# Fitting a minibinder to a CBS domain protein

How can a small protein cover a surface where greasy side chains lie among charged ones? Burying nonpolar surface generally helps binding, but a charge stripped of water needs a partner in return. This is the problem posed by a largely helical site on a CBS domain protein from Alphaproteobacteria. The starting binder has 63 residues, with two helices joined by a loop.

Target sequence: MIIANILRVKGSKVIDVGPEDGTVAVARTLTQNRIGAVLVRDATGEVLGIVSERDIVRATAATGDPGGLTARQLMTRVLHTVGPRTLIGEALAMMTDRRVRHLPVLEDDGSLAGMVSIGDLVKARIEEAELEASELRNYVTSAG

Starting binder: DELDEMREELREMSDELEESEDGDEDDEEFAEKLRRFQQALERYQELPEEMIQEYYRRYRRRQ

The predicted pose of the binder on its target:
Amino acid sequence: MIIANILRVKGSKVIDVGPEDGTVAVARTLTQNRIGAVLVRDATGEVLGIVSERDIVRATAATGDPGGLTARQLMTRVLHTVGPRTLIGEALAMMTDRRVRHLPVLEDDGSLAGMVSIGDLVKARIEEAELEASELRNYVTSAG
Amino acid sequence: DELDEMREELREMSDELEESEDGDEDDEEFAEKLRRFQQALERYQELPEEMIQEYYRRYRRRQ
């Protein structure tokens, strides 16, 4: 199973915010769209980073009042991406190695195809493994 | 059976990992949970292959 399979199911639309948007605006965007992370893009469309619910929680714990922070200050800078044809297992390994919970998905030409979360990948990976185990179990029972 | 128990364990691990998106869990705890998930998943995938090999081993002994 590849990243494109996940994007086909969840959709490739990526919700974004500007780097100068405040914490409240970011939180409202997350809530209104029922998503756990937003992309931070500048006016030219350049991807700068990702703000997740976890980033807001961390800022609240560190400062007690994150209301004066912007998306640029909250975000995790994007250093690593995957492509639509990346295997889900490869993407999980990258999340482990780089300790990231979200990965932007870029086409070969650099254009944004979507974004995937750790939740997306682990659920897809379990579904893949369950299908494989079911197929092997059926093979054994039909062969006997 | 063992596959059903392992599946349930994997689902619990998946829920834990999904919740880490929202919590303040540190990066090392996250990485460790993901490593455990990947190991459990690998074992889950290996078990059906072991069952197939056991079946063929038993079949050959009975001939």

The complexes described here are computer models, and every binding outcome is predicted from them, not measured. Each variant is built on and compared with the current lead, the best design up to that point, beginning with the starting binder. Replacements are always in the binder.

## The target's long helix and the binder's loop

Q: The first variant has L to W at position 41 and I to V at position 52, both in the second helix. L41 rests against target R125 and A129, and I52 against target L136 and V140. Is binding predicted to improve?

A: No, it is predicted to decline, and the starting binder remains the lead. The model cannot place this variant reliably, so its contacts are unknown. Tryptophan may be too bulky here, but the two replacements cannot be separated.

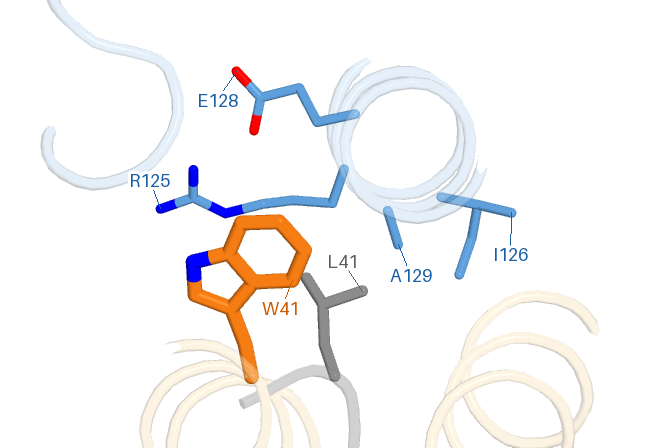
L to W at position 41 near target R125 and A129, with the old side chain gray, the new one orange and target residues blue. Only one of the repeated predictions is pictured each time, with dashes for its possible hydrogen bonds; a bond that most other predictions lack is treated as absent in the text.

Q: Take E to M at position 25 and P to D at position 48. In the loop, the E25 backbone hydrogen-bonds to target R54 and R101, while P48 lies against target A133 and L136. Is this a predicted gain or loss?

A: A large predicted gain, and this variant becomes the lead. M25 keeps the backbone bonds. D48 stays against A133, leaves L136 and forms a salt bridge with target R137, while binder L3, Y44 and Q45 each give up some packing. Removing proline may also steady the helix, though neither replacement can be credited alone.

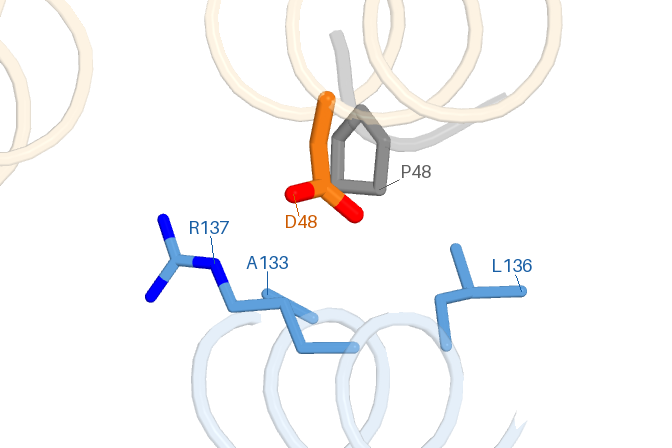
P to D at position 48, with target A133, L136 and R137.

Q: L3, early in the first helix, now only grazes target R137. Does L to I at position 3 make a better or worse binder in the model?

A: Neither; predicted binding stays comparable, and the lead stands. I3 has no lasting contact with the target, so side-chain shape probably matters little at this edge.

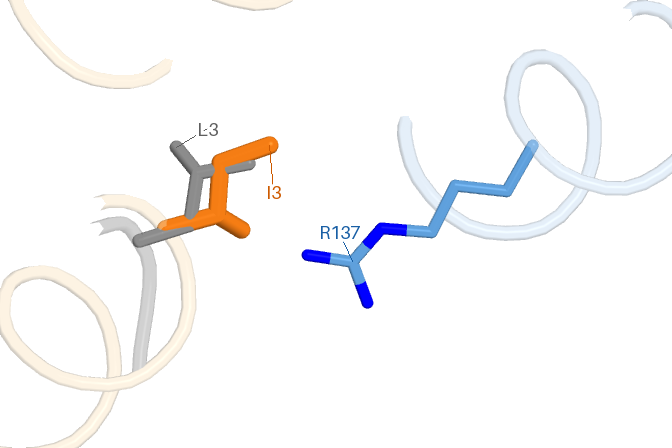
L to I at position 3, with target R137.

Q: L41 sits against target R125 and A129. Is L to V at position 41 predicted to be favourable or unfavourable?

A: Favourable, and this variant becomes the lead. V41 keeps R125 but no longer reaches A129. A shorter side chain may let the helices settle together more easily, which would also fit the earlier result with tryptophan.

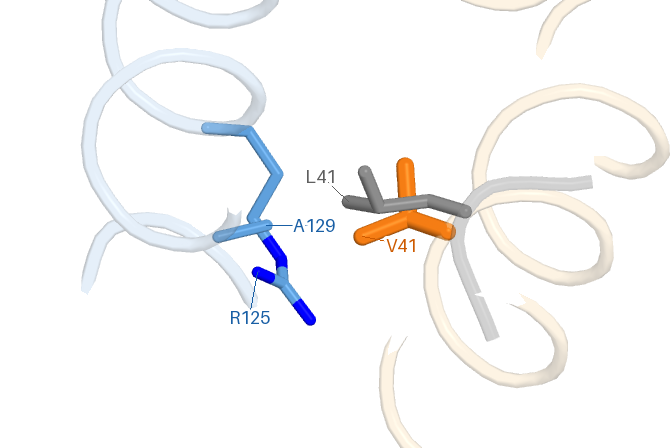
L to V at position 41, with target R125 and A129.

Q: Consider D to T at position 48 with I to A at position 52. In the current lead, D48's contact is with target A133, and I52 meets target L136 and V140. Is an improvement predicted?

A: Yes, an improvement in the model, and both replacements carry forward. T48 touches A133 and L136, A52 only brushes L136 and V140, and binder E21 gains contact with target H102. Threonine's methyl group may suit this nonpolar spot better than a carboxylate, although alanine could equally be responsible.

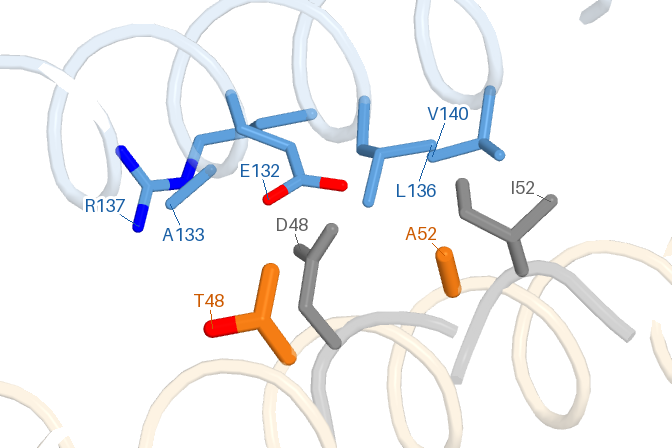
D to T at position 48 and I to A at position 52, with target A133, L136 and V140.

## The nonpolar patch and the charged rim

Q: L34, in the second helix, nestles against target M95, T96 and I118. Does E in its place, L to E at position 34, improve predicted binding?

A: No, predicted binding declines, and the lead is kept. E34 touches target L92 and hydrogen-bonds to T96, but leaves M95 and I118. That bond probably cannot repay the cost of putting a charge in greasy surroundings.

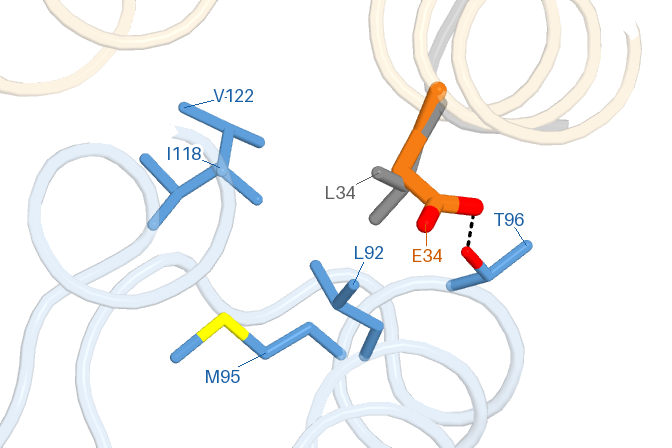
L to E at position 34, with target L92, M95, T96 and I118.

Q: R11, in the first helix, forms a salt bridge with target E130. Would R to H at position 11 be a computed gain or loss?

A: Neither one in the prediction, so R11 stays. H11 hydrogen-bonds to E130 and leans on target I126, which plausibly makes up for the missing salt bridge.

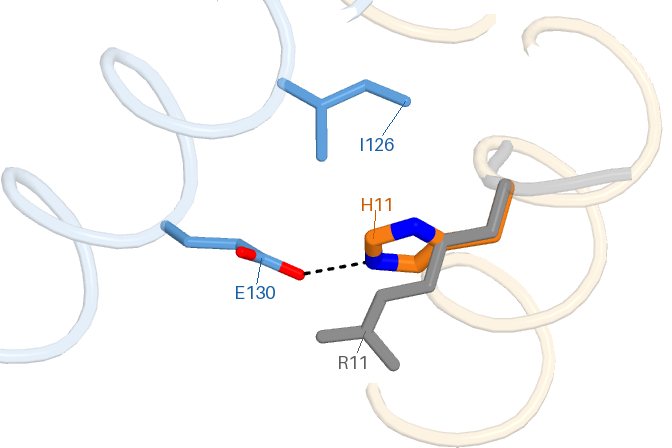
R to H at position 11, with target I126 and E130.

Q: This variant has E to S at position 18 and T to S at position 48. E18 lies over target G119 and pairs with target K123; T48 contacts target A133 and L136. Is it predicted to bind better or worse?

A: Neither; predicted binding is comparable, and the lead is unchanged. S18 skims target G119, V122 and K123, and S48 keeps only A133. Elsewhere, contacts come and go, with binder A52 closing on L136. The K123 salt bridge appears dispensable, perhaps because water competes for it.

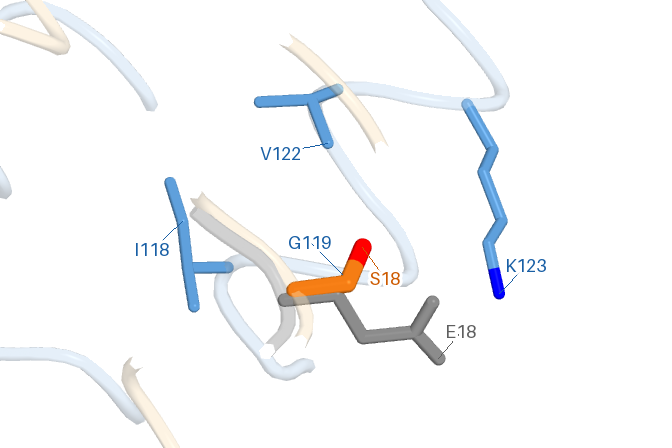
E to S at position 18, with target G119, V122 and K123.

Q: R7 lies against target E130 and forms a salt bridge with it. Is R to K at position 7 favourable or unfavourable in the prediction?

A: It looks neutral in the prediction, so R7 stays. K7 touches E130 without the salt bridge. Binder R11 still pairs with that glutamate, which may soften the change.

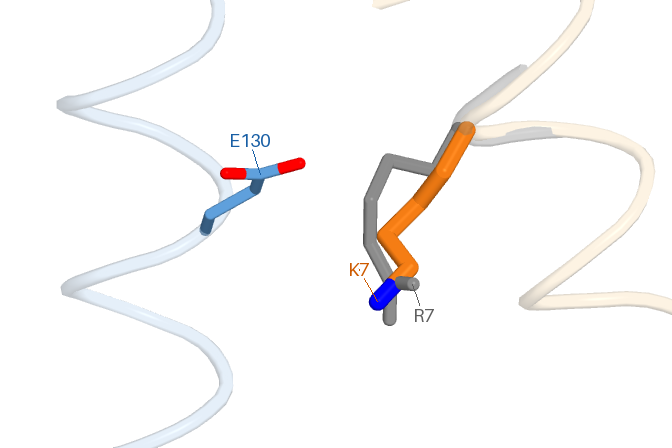
R to K at position 7, with target E130.

## The surface around target T96 and I118

Q: Take F to H at position 30 and L to N at position 34. F30 spans target R99, V100, R101 and I118, and L34 covers target M95, T96 and I118. Is this predicted to improve on the current lead?

A: No, it is a predicted step backward, and the lead holds. H30 keeps only R101 and I118. N34 touches I118 and hydrogen-bonds to T96 and the backbone of target L92. Contacts around the binder's loop rearrange, and binder L17 loses target V122. The new polar bonds seem a poor trade for nonpolar cover, though each replacement's share is unknown.

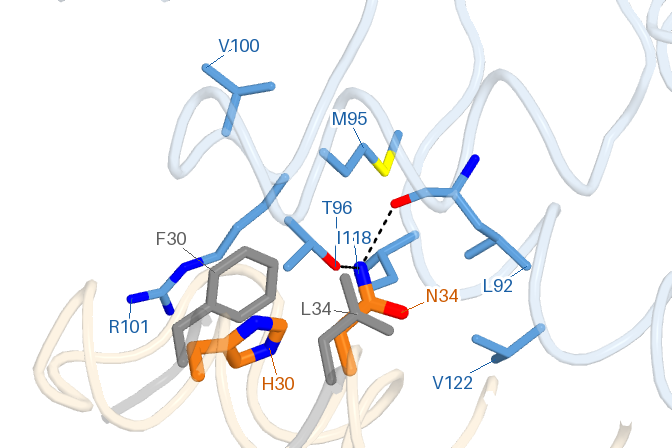
F to H at position 30 and L to N at position 34, with target M95, T96, V100, R101 and I118.

Q: Now consider L to V at position 17 and A to S at position 31. L17, in the first helix, meets target V122, and A31 meets target R99. Does modelled binding improve?

A: No, modelled binding declines sharply, and neither replacement is kept. V17 touches target I118 instead of V122, and S31 hydrogen-bonds to the backbone of target T96. Valine may be too short to fill leucine's place, but serine could also contribute.

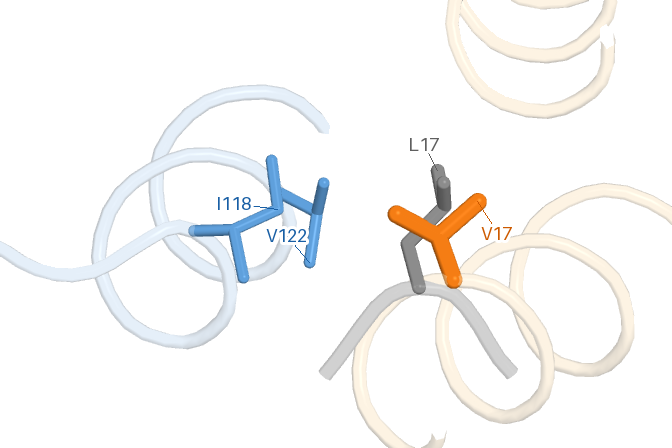
L to V at position 17, with target I118 and V122.

Q: With L34 against target M95, T96 and I118, would L to V at position 34 be a predicted gain or loss?

A: Neither one; predicted binding is similar, and L34 stays. V34 trades those contacts for target L92, and binder S20 loses a hydrogen bond to target R101. Compared with glutamate, this suggests that staying nonpolar matters more than the exact partners.

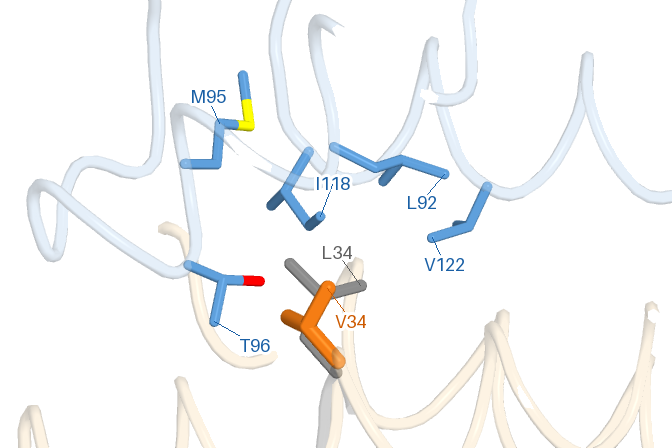
L to V at position 34, with target L92, M95, T96 and I118.

Q: R35 sits close to another positive charge, target R99. Does R to F at position 35 give a better or worse predicted binder?

A: Neither; it stays comparable in the model, and R35 remains. F35 removes the like-charge pairing but makes only glancing contact with target T96, and binder E21 loses target H102. Water may already screen the two arginines.

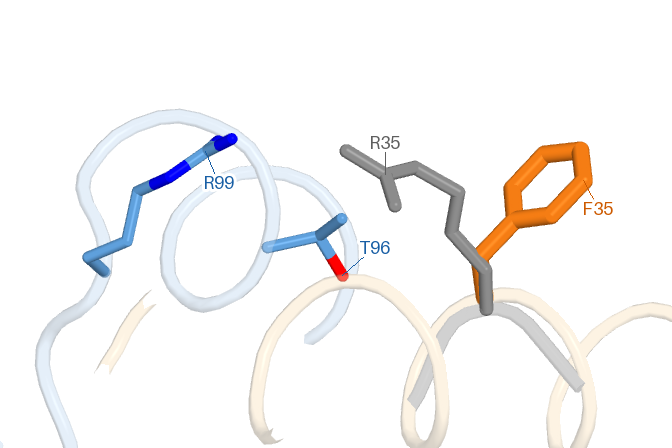
R to F at position 35, with target T96 and R99.

## Along both binder helices

Q: Combine L to K at position 34 with T to S at position 48. L34 contacts target M95, T96 and I118, and T48 contacts target A133 and L136. Is the predicted effect favourable or unfavourable?

A: Strongly unfavourable in the prediction, so the lead stays. K34 touches target L92 and hydrogen-bonds to T96, while S48 keeps only A133. Binder F30 loses target R99 and V100, and the binder's M25 backbone loses target R54. Since S48 appeared in a neutral variant, a lysine charge in the nonpolar patch is the likelier cause.

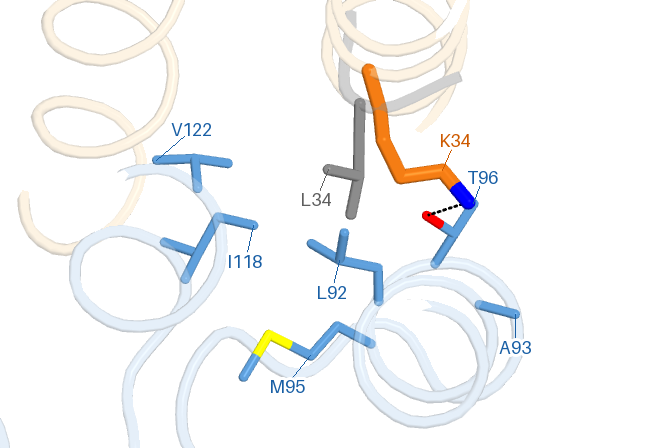
L to K at position 34, with target L92, M95, T96 and I118.

Q: Pair L to V at position 17 with E to D at position 18. L17 touches target V122, while E18 touches target G119 and pairs with target K123. Is an improvement expected?

A: No, a large step backward is predicted, and the lead is retained. V17 again shifts to target I118, and D18 keeps G119 without the salt bridge. Losing that bridge was tolerated earlier, and both variants with V17 fare badly, so suspicion falls on valine, though it is never tested alone.

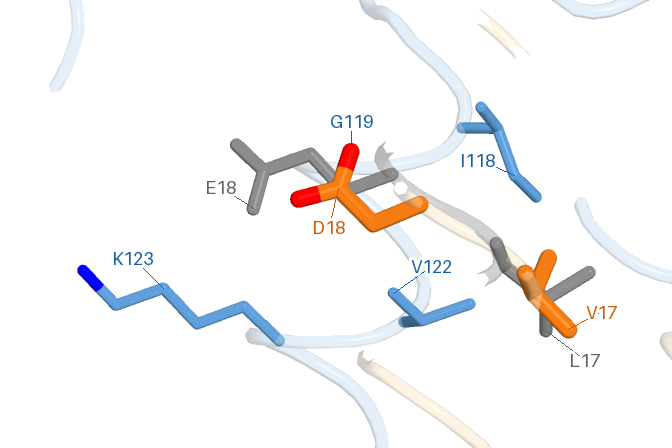
L to V at position 17 and E to D at position 18, with target I118, G119, V122 and K123.

Q: Take L to H at position 34 and Y to L at position 59. L34 lies on target M95, T96 and I118, and Y59, near the binder's end, on target A143 and G144. Has predicted binding improved?

A: No, predicted binding falls steeply, and the lead stands. H34 touches target L92 and T96, hydrogen-bonding to the latter, and L59 only brushes target V140 and G144. Binder F30 again loses target R99 and V100. A polar ring may disturb the patch, and losing tyrosine's broad contact may add to the cost.

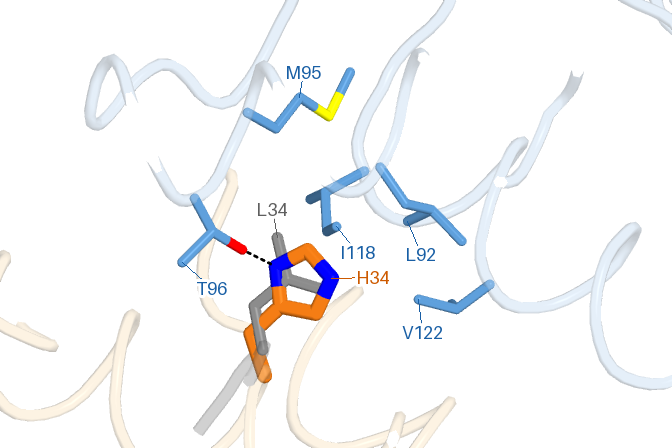
L to H at position 34, with target L92, M95, T96 and I118.

Q: Consider S to D at position 14 and Q to D at position 45. S14 touches target V122; Q45 touches target A129 and hydrogen-bonds to target R125 and E132. Is this a predicted gain or loss?

A: A large predicted loss, and neither replacement is kept. D14 lies against target V122 and I126, while D45 forms a salt bridge with R125 but sits near the like charge of E132. Binder D4 also gains a salt bridge with target R137. Charge against nonpolar surface, repulsion, or both may outweigh the new pairs.

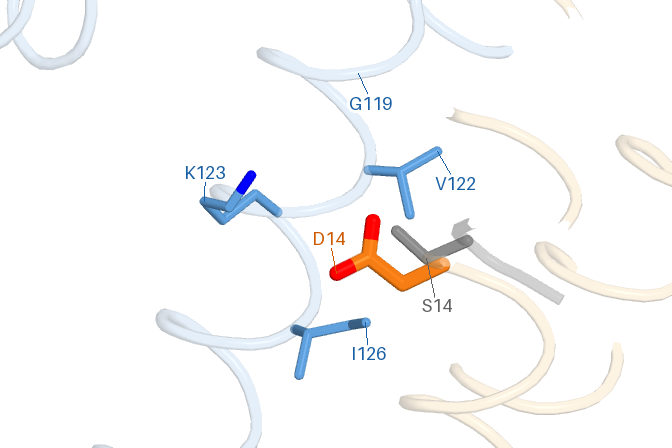
S to D at position 14, with target V122 and I126.

## What the site asks of a binder

The best design carries E to M at position 25, L to V at position 41, P to T at position 48 (by way of D) and I to A at position 52. It is predicted to bind far better than the start, and its interface is modelled with confidence.

Final binder: DELDEMREELREMSDELEESEDGDMDDEEFAEKLRRFQQAVERYQELTEEMAQEYYRRYRRRQ

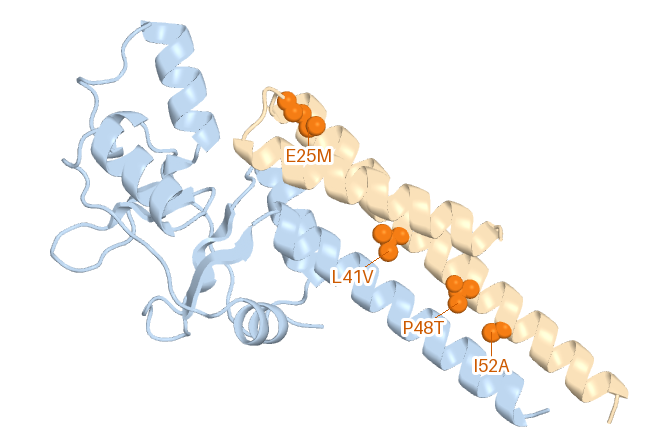
The whole final complex, with the target pale blue, the binder pale orange and side chains that differ from the start as orange spheres.

The predictions favor a nonpolar center, with binder L17, F30, L34 and F37 covering the surface around target M95, I118 and V122. Position 34 has the clearest evidence: leucine or valine serves, while every variant with a polar or charged residue there fares worse. Keeping L17, F30 and Y59 is supported only by paired replacements.

Along the target's long helix, the predictions favor modest side chains: valine at binder position 41, and the combination of threonine at 48 with alanine at 52. Around the loop, the model retains backbone bonds and binder D27 salt bridges to target R54 and R101, though D27 is never varied. Binder positions 3, 7, 11 and 35 tolerate the replacements tried, as does 18 with serine.

The predictions argue against charge at position 34 and, less certainly, against valine at 17, tryptophan at 41, and aspartates at 14 and 45 together. On this site, a new hydrogen bond or salt bridge seems a poor substitute for a well-fitted nonpolar side chain.